# A nanobody against ribosomal protein bS16

The starting design is a nanobody lying across the strands and neighbouring loops of its target, bacterial small ribosomal subunit protein bS16. Every structure and binding effect here is computed, and none of the binders has been made or tested.

Target sequence: MAVRIRLARFGAKKKPFYRVVVAESFFPRDGRFLDVVGTYDPRDKEKGLNLNLESIHQWVNRGAELTDTVRRIVKKAETSVRAEQ

Starting nanobody: QVQLQESGGGLVQAGGSLRLSCAASGRISSINLMGWYRQAPGKERELVATIMRGGSTNYADSVRGRFTIARDNAKNTVYLQMNSLNPEDTAVYYCNAVIRLVGERAYEDYWGQGTQVTVSS

The two are predicted to dock like this:
Amino acid sequence: MAVRIRLARFGAKKKPFYRVVVAESFFPRDGRFLDVVGTYDPRDKEKGLNLNLESIHQWVNRGAELTDTVRRIVKKAETSVRAEQ
Amino acid sequence: QVQLQESGGGLVQAGGSLRLSCAASGRISSINLMGWYRQAPGKERELVATIMRGGSTNYADSVRGRFTIARDNAKNTVYLQMNSLNPEDTAVYYCNAVIRLVGERAYEDYWGQGTQVTVSS
Repeated sequence: MAVRIRLARFGAKKKPFYRVVVAESFFPRDGRFLDVVGTYDPRDKEKGLNLNLESIHQWVNRGAELTDTVRRIVKKAETSVRAEQ
Repeated sequence: QVQLQESGGGLVQAGGSLRLSCAASGRISSINLMGWYRQAPGKERELVATIMRGGSTNYADSVRGRFTIARDNAKNTVYLQMNSLNPEDTAVYYCNAVIRLVGERAYEDYWGQGTQVTVSS
């Protein structure tokens, strides 16, 4: 059974806001999910991305696949953490 | 079963403050994300603030600096401190919590009934 880490939309049409969720691939997109591992507000370029990278890595180690969009934001978050060390 | 009990809404003059509370009760195994959303008449429900289990917060631009979200994990309660209120803040405020029940492996969204906040000019 496939597990994916994907965005789930929760904001208004003109004010998008996303959760980063872990879900089985057959779950309805607005239904149940296995975990919430972050939030993403694309309108806030500086503080809009909040990821629990440790939790994401643990899910990936257990076989979860990232969607393309999630892969990109995870890479962005990992680059920011590395730059600040 | 889970219930979200909201409190703290009401009528307040512009410039005033209110504190909303929302307590989750029931057969709860874990609560992940908690938050507040609001809906004014004729508008879509919009995000106000969220807080993750680890304490990370996010705010809508329209409330940043004026509203503060906090949670008390021992009481399964989320709070919204609303300062410097203006008439545009008038709405029904809904508590949201992402909850996994005892015996379940998945989280689901739960919503409160809503509490009216009215800011008079």

Numbering runs sequentially along each chain rather than following an antibody scheme.

The binder's CDR1 sits by target Arg19, Asp35, Val36 and Thr39, while CDR2 reaches Phe17, Val37, Gly38 and Asn50. CDR3 runs along target residues 32 to 35 and forms salt bridges with Arg19, Glu24 and Arg32. Framework residues add contacts around target Phe10, Phe17 and Asp44. Each mutant is built from and compared with the current lead, the best design so far.

## 1. T57K

Problem: What happens to predicted affinity when T57K is introduced into the binder?

Solution: It holds steady, and the lead is unchanged. In CDR2, both threonine and lysine only graze target Asn50. The added length and positive charge apparently find no partner.

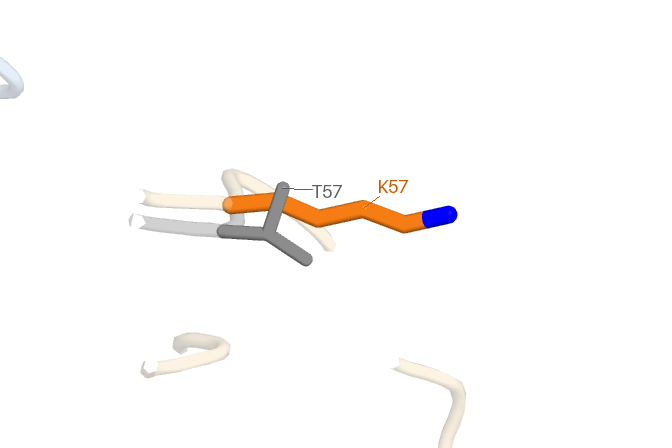
Close-up of T57K, with the old side chain gray and the new one orange; target residues, blue in these close-ups, are too distant to appear here. Throughout, dashed lines are the polar contacts of just the one model drawn; the text goes by what most predictions agree on, which may be fewer bonds.

## 2. D109L

Problem: With D109L, would you expect a stronger or weaker binder?

Solution: Much weaker, by prediction, so it is dropped. Binder Asp109, in CDR3, rests against target Phe10 and forms a salt bridge with Arg19. The mutant has no reliable modelled pose. Leucine is similar in size but cannot pair with arginine, which suggests that the carboxylate anchors this loop.

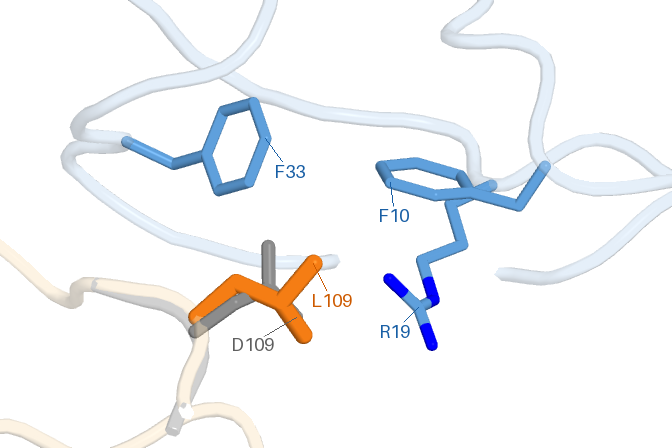
D109L beside target Phe10, Arg19 and Phe33.

## 3. S56N

Problem: Relative to the current lead, is the S56N mutant predicted to bind more tightly or more loosely?

Solution: Neither; it roughly matches the lead and is not kept. Ser56 in CDR2 hydrogen-bonds to target Asn50, whereas asparagine only brushes Asn50 and Leu51. That bond seems dispensable at this stage.

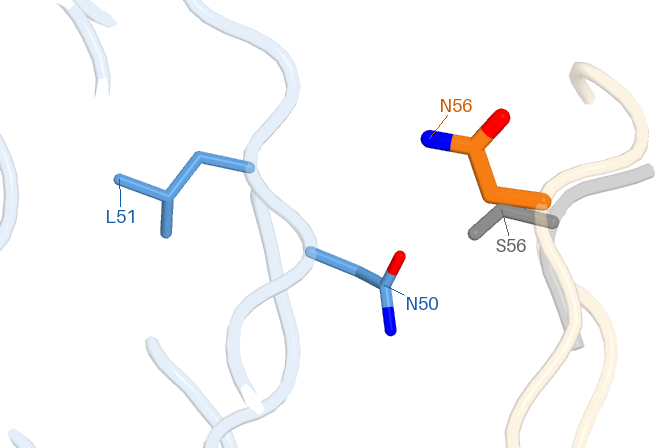
S56N beside target Asn50 and Leu51.

## 4. Y107A and D109E

Problem: Is combining Y107A and D109E neutral for predicted binding?

Solution: No, it is severely detrimental, and both are discarded. In the lead, CDR3's Tyr107 lies along target Phe33, Leu34 and Asp35, bonding backbone to backbone with Phe33, while Asp109 pairs with Arg19. The mutant cannot be placed with confidence. Alanine removes the ring and glutamate lengthens the acid's reach, but their effects cannot be separated.

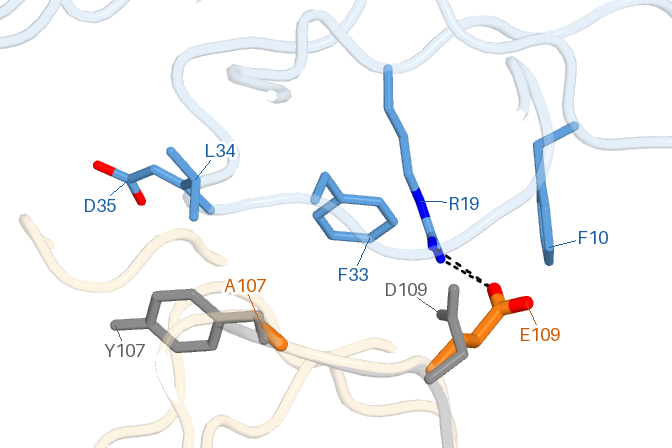
Y107A and D109E with target Phe10, Arg19, Phe33, Leu34 and Asp35.

## 5. N58Y

Problem: How does predicted affinity respond to N58Y?

Solution: It rises, and this mutant becomes the current lead. Asn58 in CDR2 only skims the target. Tyrosine settles against target Phe17, Asp41, Asp44, Lys47 and Gly48, and hydrogen-bonds to both aspartates. A ring with a polar tip plausibly suits this mixed aromatic and charged patch. Binder Arg64 also gains contact with target Lys47, and binder Ala106 with Phe27.

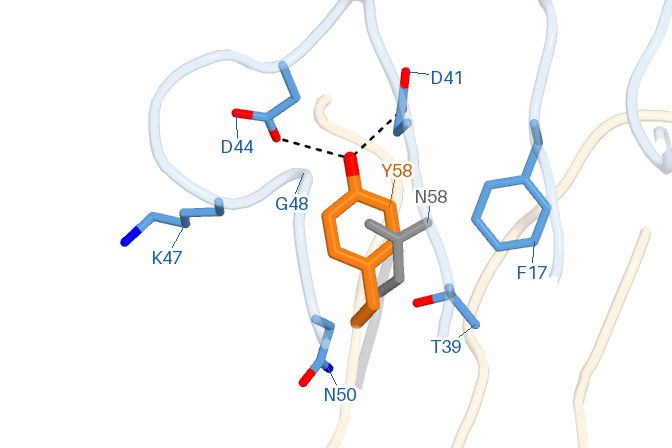
N58Y among target residues including Phe17, Asp41, Asp44 and Lys47.

## 6. L33R and D109S

Problem: Would you expect L33R with D109S to give a stronger or weaker binder?

Solution: The prediction is far weaker, so the lead stands. Leu33 in CDR1 leans on target Arg19 and Thr39, and binder Asp109 pairs with that same arginine. No dependable pose emerges for the mutant. Adding a positive charge near Arg19 and removing its acidic partner could each be responsible.

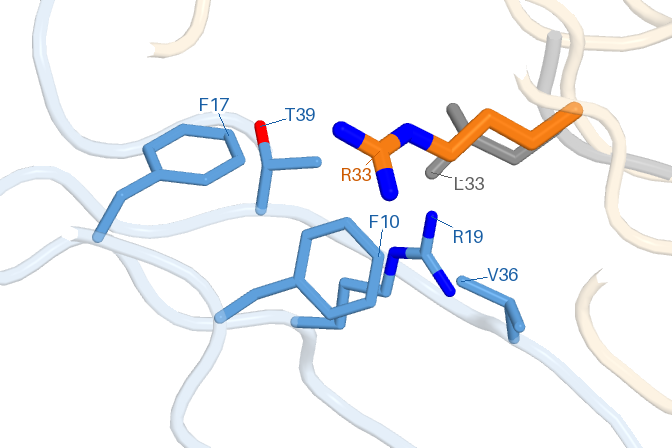
L33R, with the mutant laid onto the earlier design's pose, near target Phe17, Arg19, Val36 and Thr39.

## 7. T57N and Y58H

Problem: Is the mutant with T57N and Y58H a tighter or looser predicted binder than the current lead?

Solution: Neither; it is comparable, and Thr57 and Tyr58 stay. Asn57, like threonine, hardly reaches target Asn50. His58 still nestles against target Phe17, Asp41 and Asp44 and bonds to Asp41, trading the hydrogen bond to Asp44 for one to the Lys47 backbone. Another polar ring appears able to serve here.

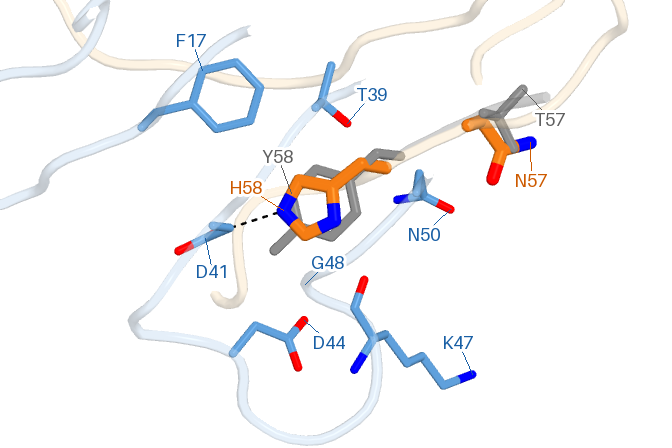
Y58H and T57N near target Phe17, Asp41, Asp44, Lys47 and Asn50.

## 8. L33M and A106E

Problem: Are L33M and A106E together a neutral change for predicted binding?

Solution: No, they are beneficial, and both enter the lead. Met33 keeps leucine's contacts with target Arg19 and Thr39. In CDR3, Ala106 touches target Phe27 and Arg32, whereas glutamate lies against Arg32 and Phe33 and forms a salt bridge with Arg29. Binder Met52 loses contact with target Gly38. An acid suits this arginine-bearing loop, but neither substitution is tried alone, so the credit belongs to the pair.

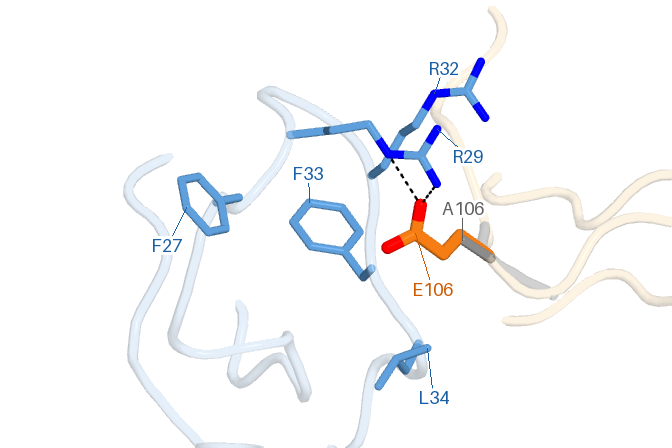
A106E with target Phe27, Arg29, Arg32, Phe33 and Leu34.

## 9. N32M

Problem: What happens to predicted affinity when the binder receives N32M?

Solution: It falls, and Asn32 is retained. This CDR1 asparagine hydrogen-bonds to target Asp35 and the backbone of Val36. Methionine touches Val36 but cannot replace those bonds, the likely cause of the decline. Binder Met33 also loses target Thr39, and binder Met52 loses Val37.

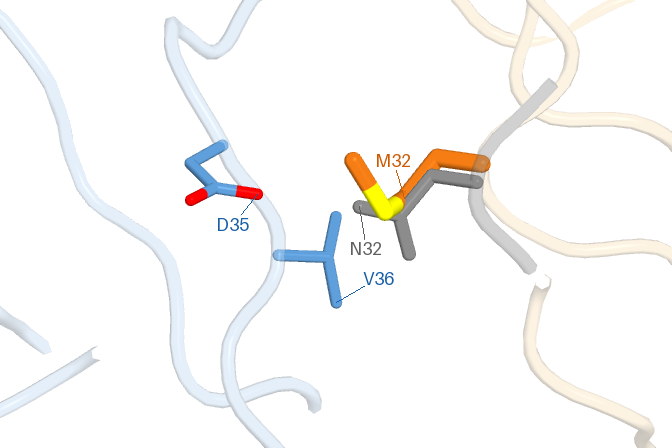
N32M beside target Asp35 and Val36.

## 10. Y107M

Problem: If Y107M were made, would you expect stronger or weaker binding?

Solution: Weaker, as modelled, so the lead stays. Methionine preserves tyrosine's backbone bond to target Phe33 and its contacts with Leu34 and Asp35. It even adds packing against Phe33, while binder Arg100 gains a hydrogen bond to the target's Leu34 backbone. These contacts do not explain the decline.

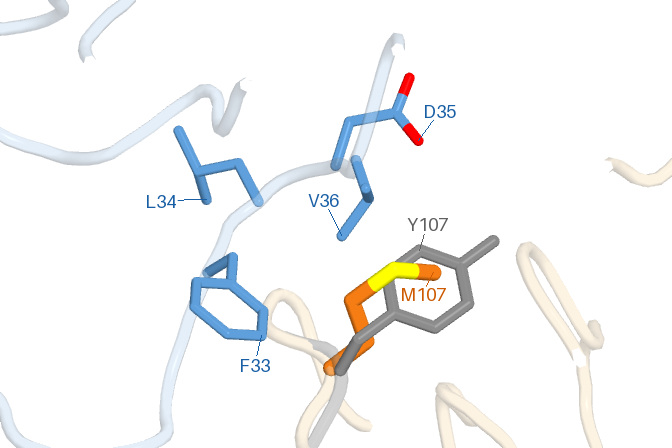
Y107M along target Phe33, Leu34, Asp35 and Val36.

## 11. N32F

Problem: Compared with the current lead, is the N32F mutant predicted to be tighter or looser?

Solution: Far looser, and it is set aside. Asparagine's hydrogen bonds to target Asp35 and Val36 are beyond a phenyl ring, and the modelled complex no longer has a trustworthy arrangement. Like methionine, phenylalanine is nonpolar, and its rigid bulk may be harder still to accommodate.

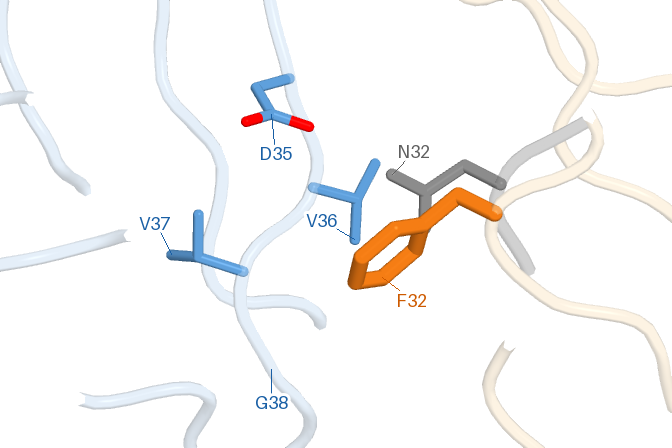
N32F near target Asp35, Val36, Val37 and Gly38.

## 12. Y58S

Problem: Is Y58S neutral as far as predicted binding goes?

Solution: No, it is detrimental, and Tyr58 remains. Serine gives up tyrosine's packing and its hydrogen bonds to target Asp41 and Asp44, making only faint contact with Phe17 and Asn50. Binder Arg64 also loses target Lys47. Like the original asparagine, serine seems too small to span this patch.

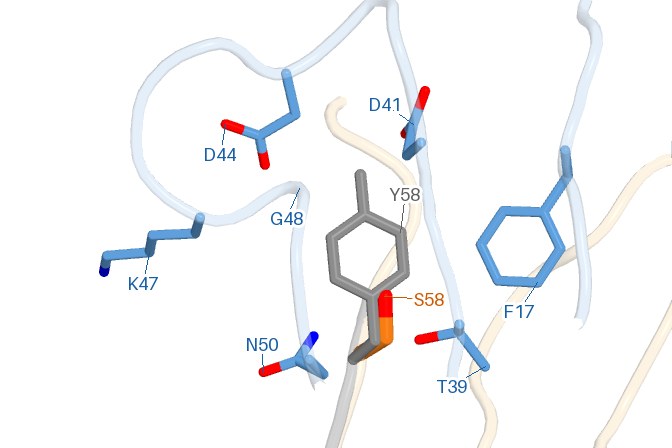
Y58S among target residues including Phe17, Asp41, Asp44 and Asn50.

## 13. Y107S

Problem: What does introducing Y107S do to predicted affinity?

Solution: Affinity rises, making this the current lead. Serine gives up tyrosine's packing against target Leu34 and Asp35, but keeps the backbone bond to Phe33 and adds backbone pairing and a side-chain hydrogen bond with Leu34's main chain. A small residue probably lets the two backbones draw closer.

Elsewhere, binder Asn32 gains hydrogen bonds to target Asn52 and Ser55, and binder Met33 replaces it in packing against Val36. Framework Glu44 lets go of target Ala12 and Lys13, suggesting that the whole nanobody shifts.

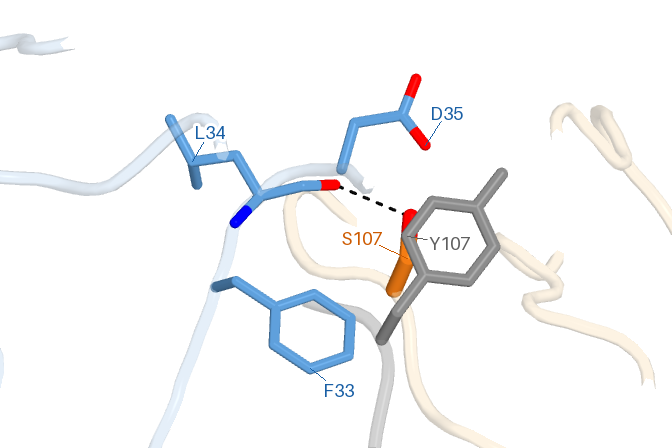
Y107S beside target Phe33, Leu34 and Asp35.

## 14. S107H

Problem: Would you expect S107H to make the binder stronger or weaker?

Solution: Much weaker in the prediction, so Ser107 stays. Histidine keeps the contacts with target Phe33 and still bonds to Leu34's main chain, but the backbone-to-backbone pairing with Leu34 disappears. Binder Asn32 loses target Asn52 and Ser55, and binder Met33 loses Arg19. The ring's bulk seems to undo the closer fit, despite renewed framework contacts with target Ala12 and Lys15.

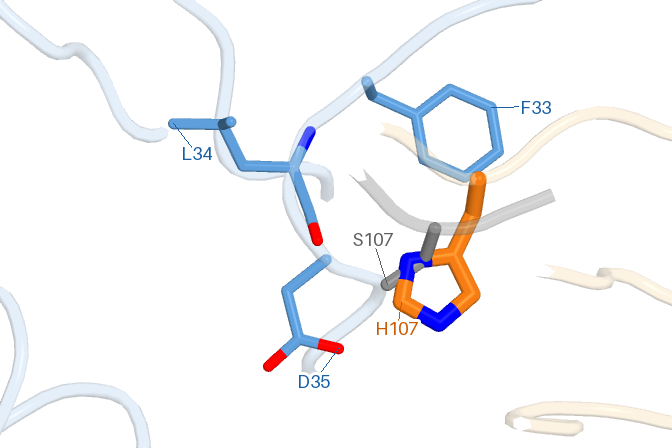
S107H beside target Phe33, Leu34 and Asp35.

## 15. T57S and D109Y

Problem: Relative to the current lead, does the mutant with T57S and D109Y bind more tightly or more loosely in the prediction?

Solution: Far more loosely, and neither substitution is kept. Ser57 preserves the backbone hydrogen bond that Thr57 now makes to target Asn50. Tyr109 lies against target Arg19 and Phe33, replacing the salt bridge to Arg19 with a hydrogen bond, and binder Tyr37 also bonds to that arginine. Although not isolated here, the lost charge is the likelier cause, given D109L.

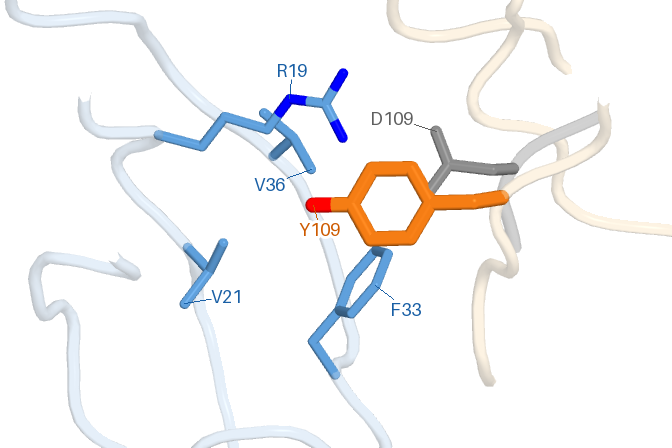
D109Y with target Arg19, Val21, Phe33 and Val36.

## 16. S56G and S107H

Problem: Is pairing S56G with S107H neutral for predicted binding?

Solution: No, it is strongly detrimental, and the lead is unchanged. Ser56 touches and hydrogen-bonds to target Asn50, while glycine makes no lasting contact. His107 again loses backbone pairing with target Leu34. Binder Asn32 lets go of target Asn52 and Ser55, and binder Thr50 of Asn50. S107H alone causes a large predicted loss, so glycine's share is unclear.

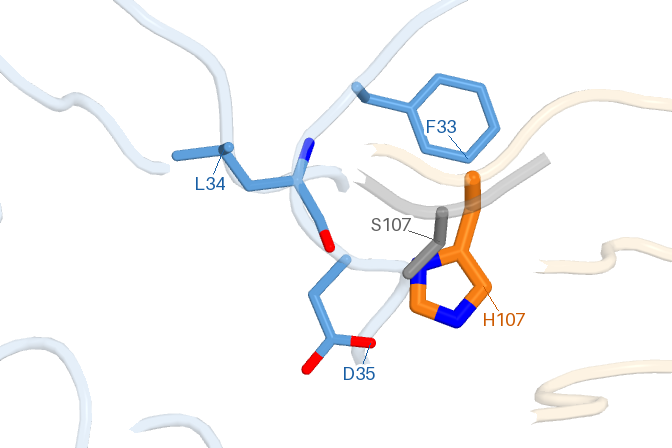
The S107H substitution of this mutant, with target Phe33, Leu34 and Asp35.

## 17. T50N

Problem: What happens to predicted affinity with T50N?

Solution: It holds steady, and threonine stays. Binder Thr50, in CDR2, hydrogen-bonds to target Asn50, and the new asparagine does the same. Either modest polar side chain seems adequate.

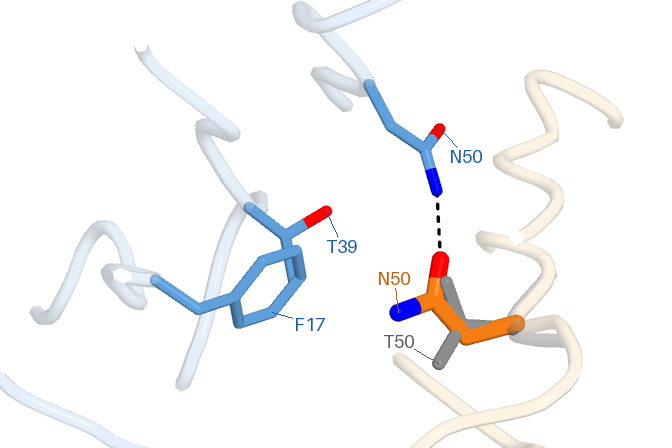
T50N near target Phe17, Thr39 and Asn50.

## 18. S56M

Problem: With S56M, would you expect a stronger or weaker binder?

Solution: Weaker, by prediction, and it is not adopted. Methionine rests against target Asn50 and Leu51 but lacks serine's hydrogen bond. Binder Thr50 also loses its bond to target Asn50, and binder Asn32 its bonds to Asn52 and Ser55, while framework Glu44 returns to target Ala12 and Lys13. Since S56N lost serine's bond harmlessly in an earlier lead, this wider disturbance may be what matters.

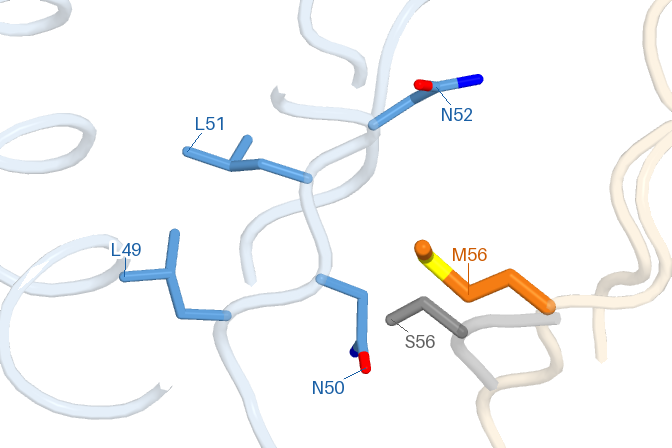
S56M beside target Leu49, Asn50, Leu51 and Asn52.

## The best design

The best design carries L33M, N58Y, A106E and Y107S. It is predicted to bind far better than the start, with a confidently modelled interface.

Final nanobody: QVQLQESGGGLVQAGGSLRLSCAASGRISSINMMGWYRQAPGKERELVATIMRGGSTYYADSVRGRFTIARDNAKNTVYLQMNSLNPEDTAVYYCNAVIRLVGERESEDYWGQGTQVTVSS

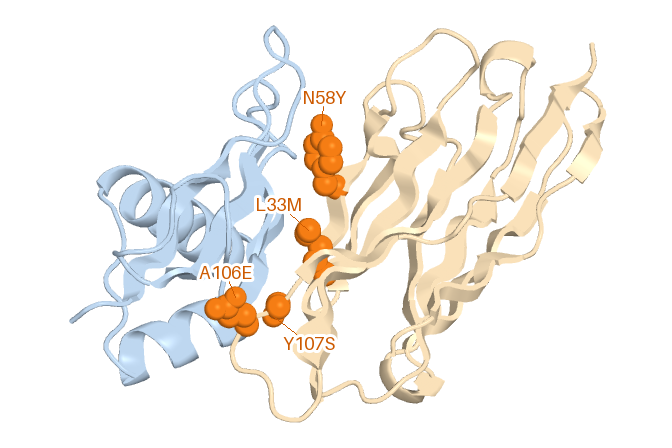
The final complex, with the target pale blue, the binder pale orange and side chains that differ from the start as orange spheres.

## What bS16 wants from a binder

The predictions favor polar anchors at binder positions 109 and 32: aspartate to pair with target Arg19, and asparagine to bond with Asp35, the Val36 backbone, Asn52 and Ser55. Position 58 does best with a polar ring, such as tyrosine, against target Phe17 and Asp41. At 107, serine is favored, apparently because it allows backbone pairing along target Phe33 and Leu34.

Met33 and Glu106 are favored as a pair. In the final model, the methionine covers target Arg19, Val36 and Thr39, and the glutamate pairs with Arg32. Binder positions 50, 56 and 57, around target Asn50, tolerate the polar replacements tried without clear gain.

The predictions argue against replacing Asp109: every mutant that does so fares far worse, though only leucine is tried alone. They also disfavor nonpolar residues at 32, short side chains at 58, methionine at 56 and bulk at 107.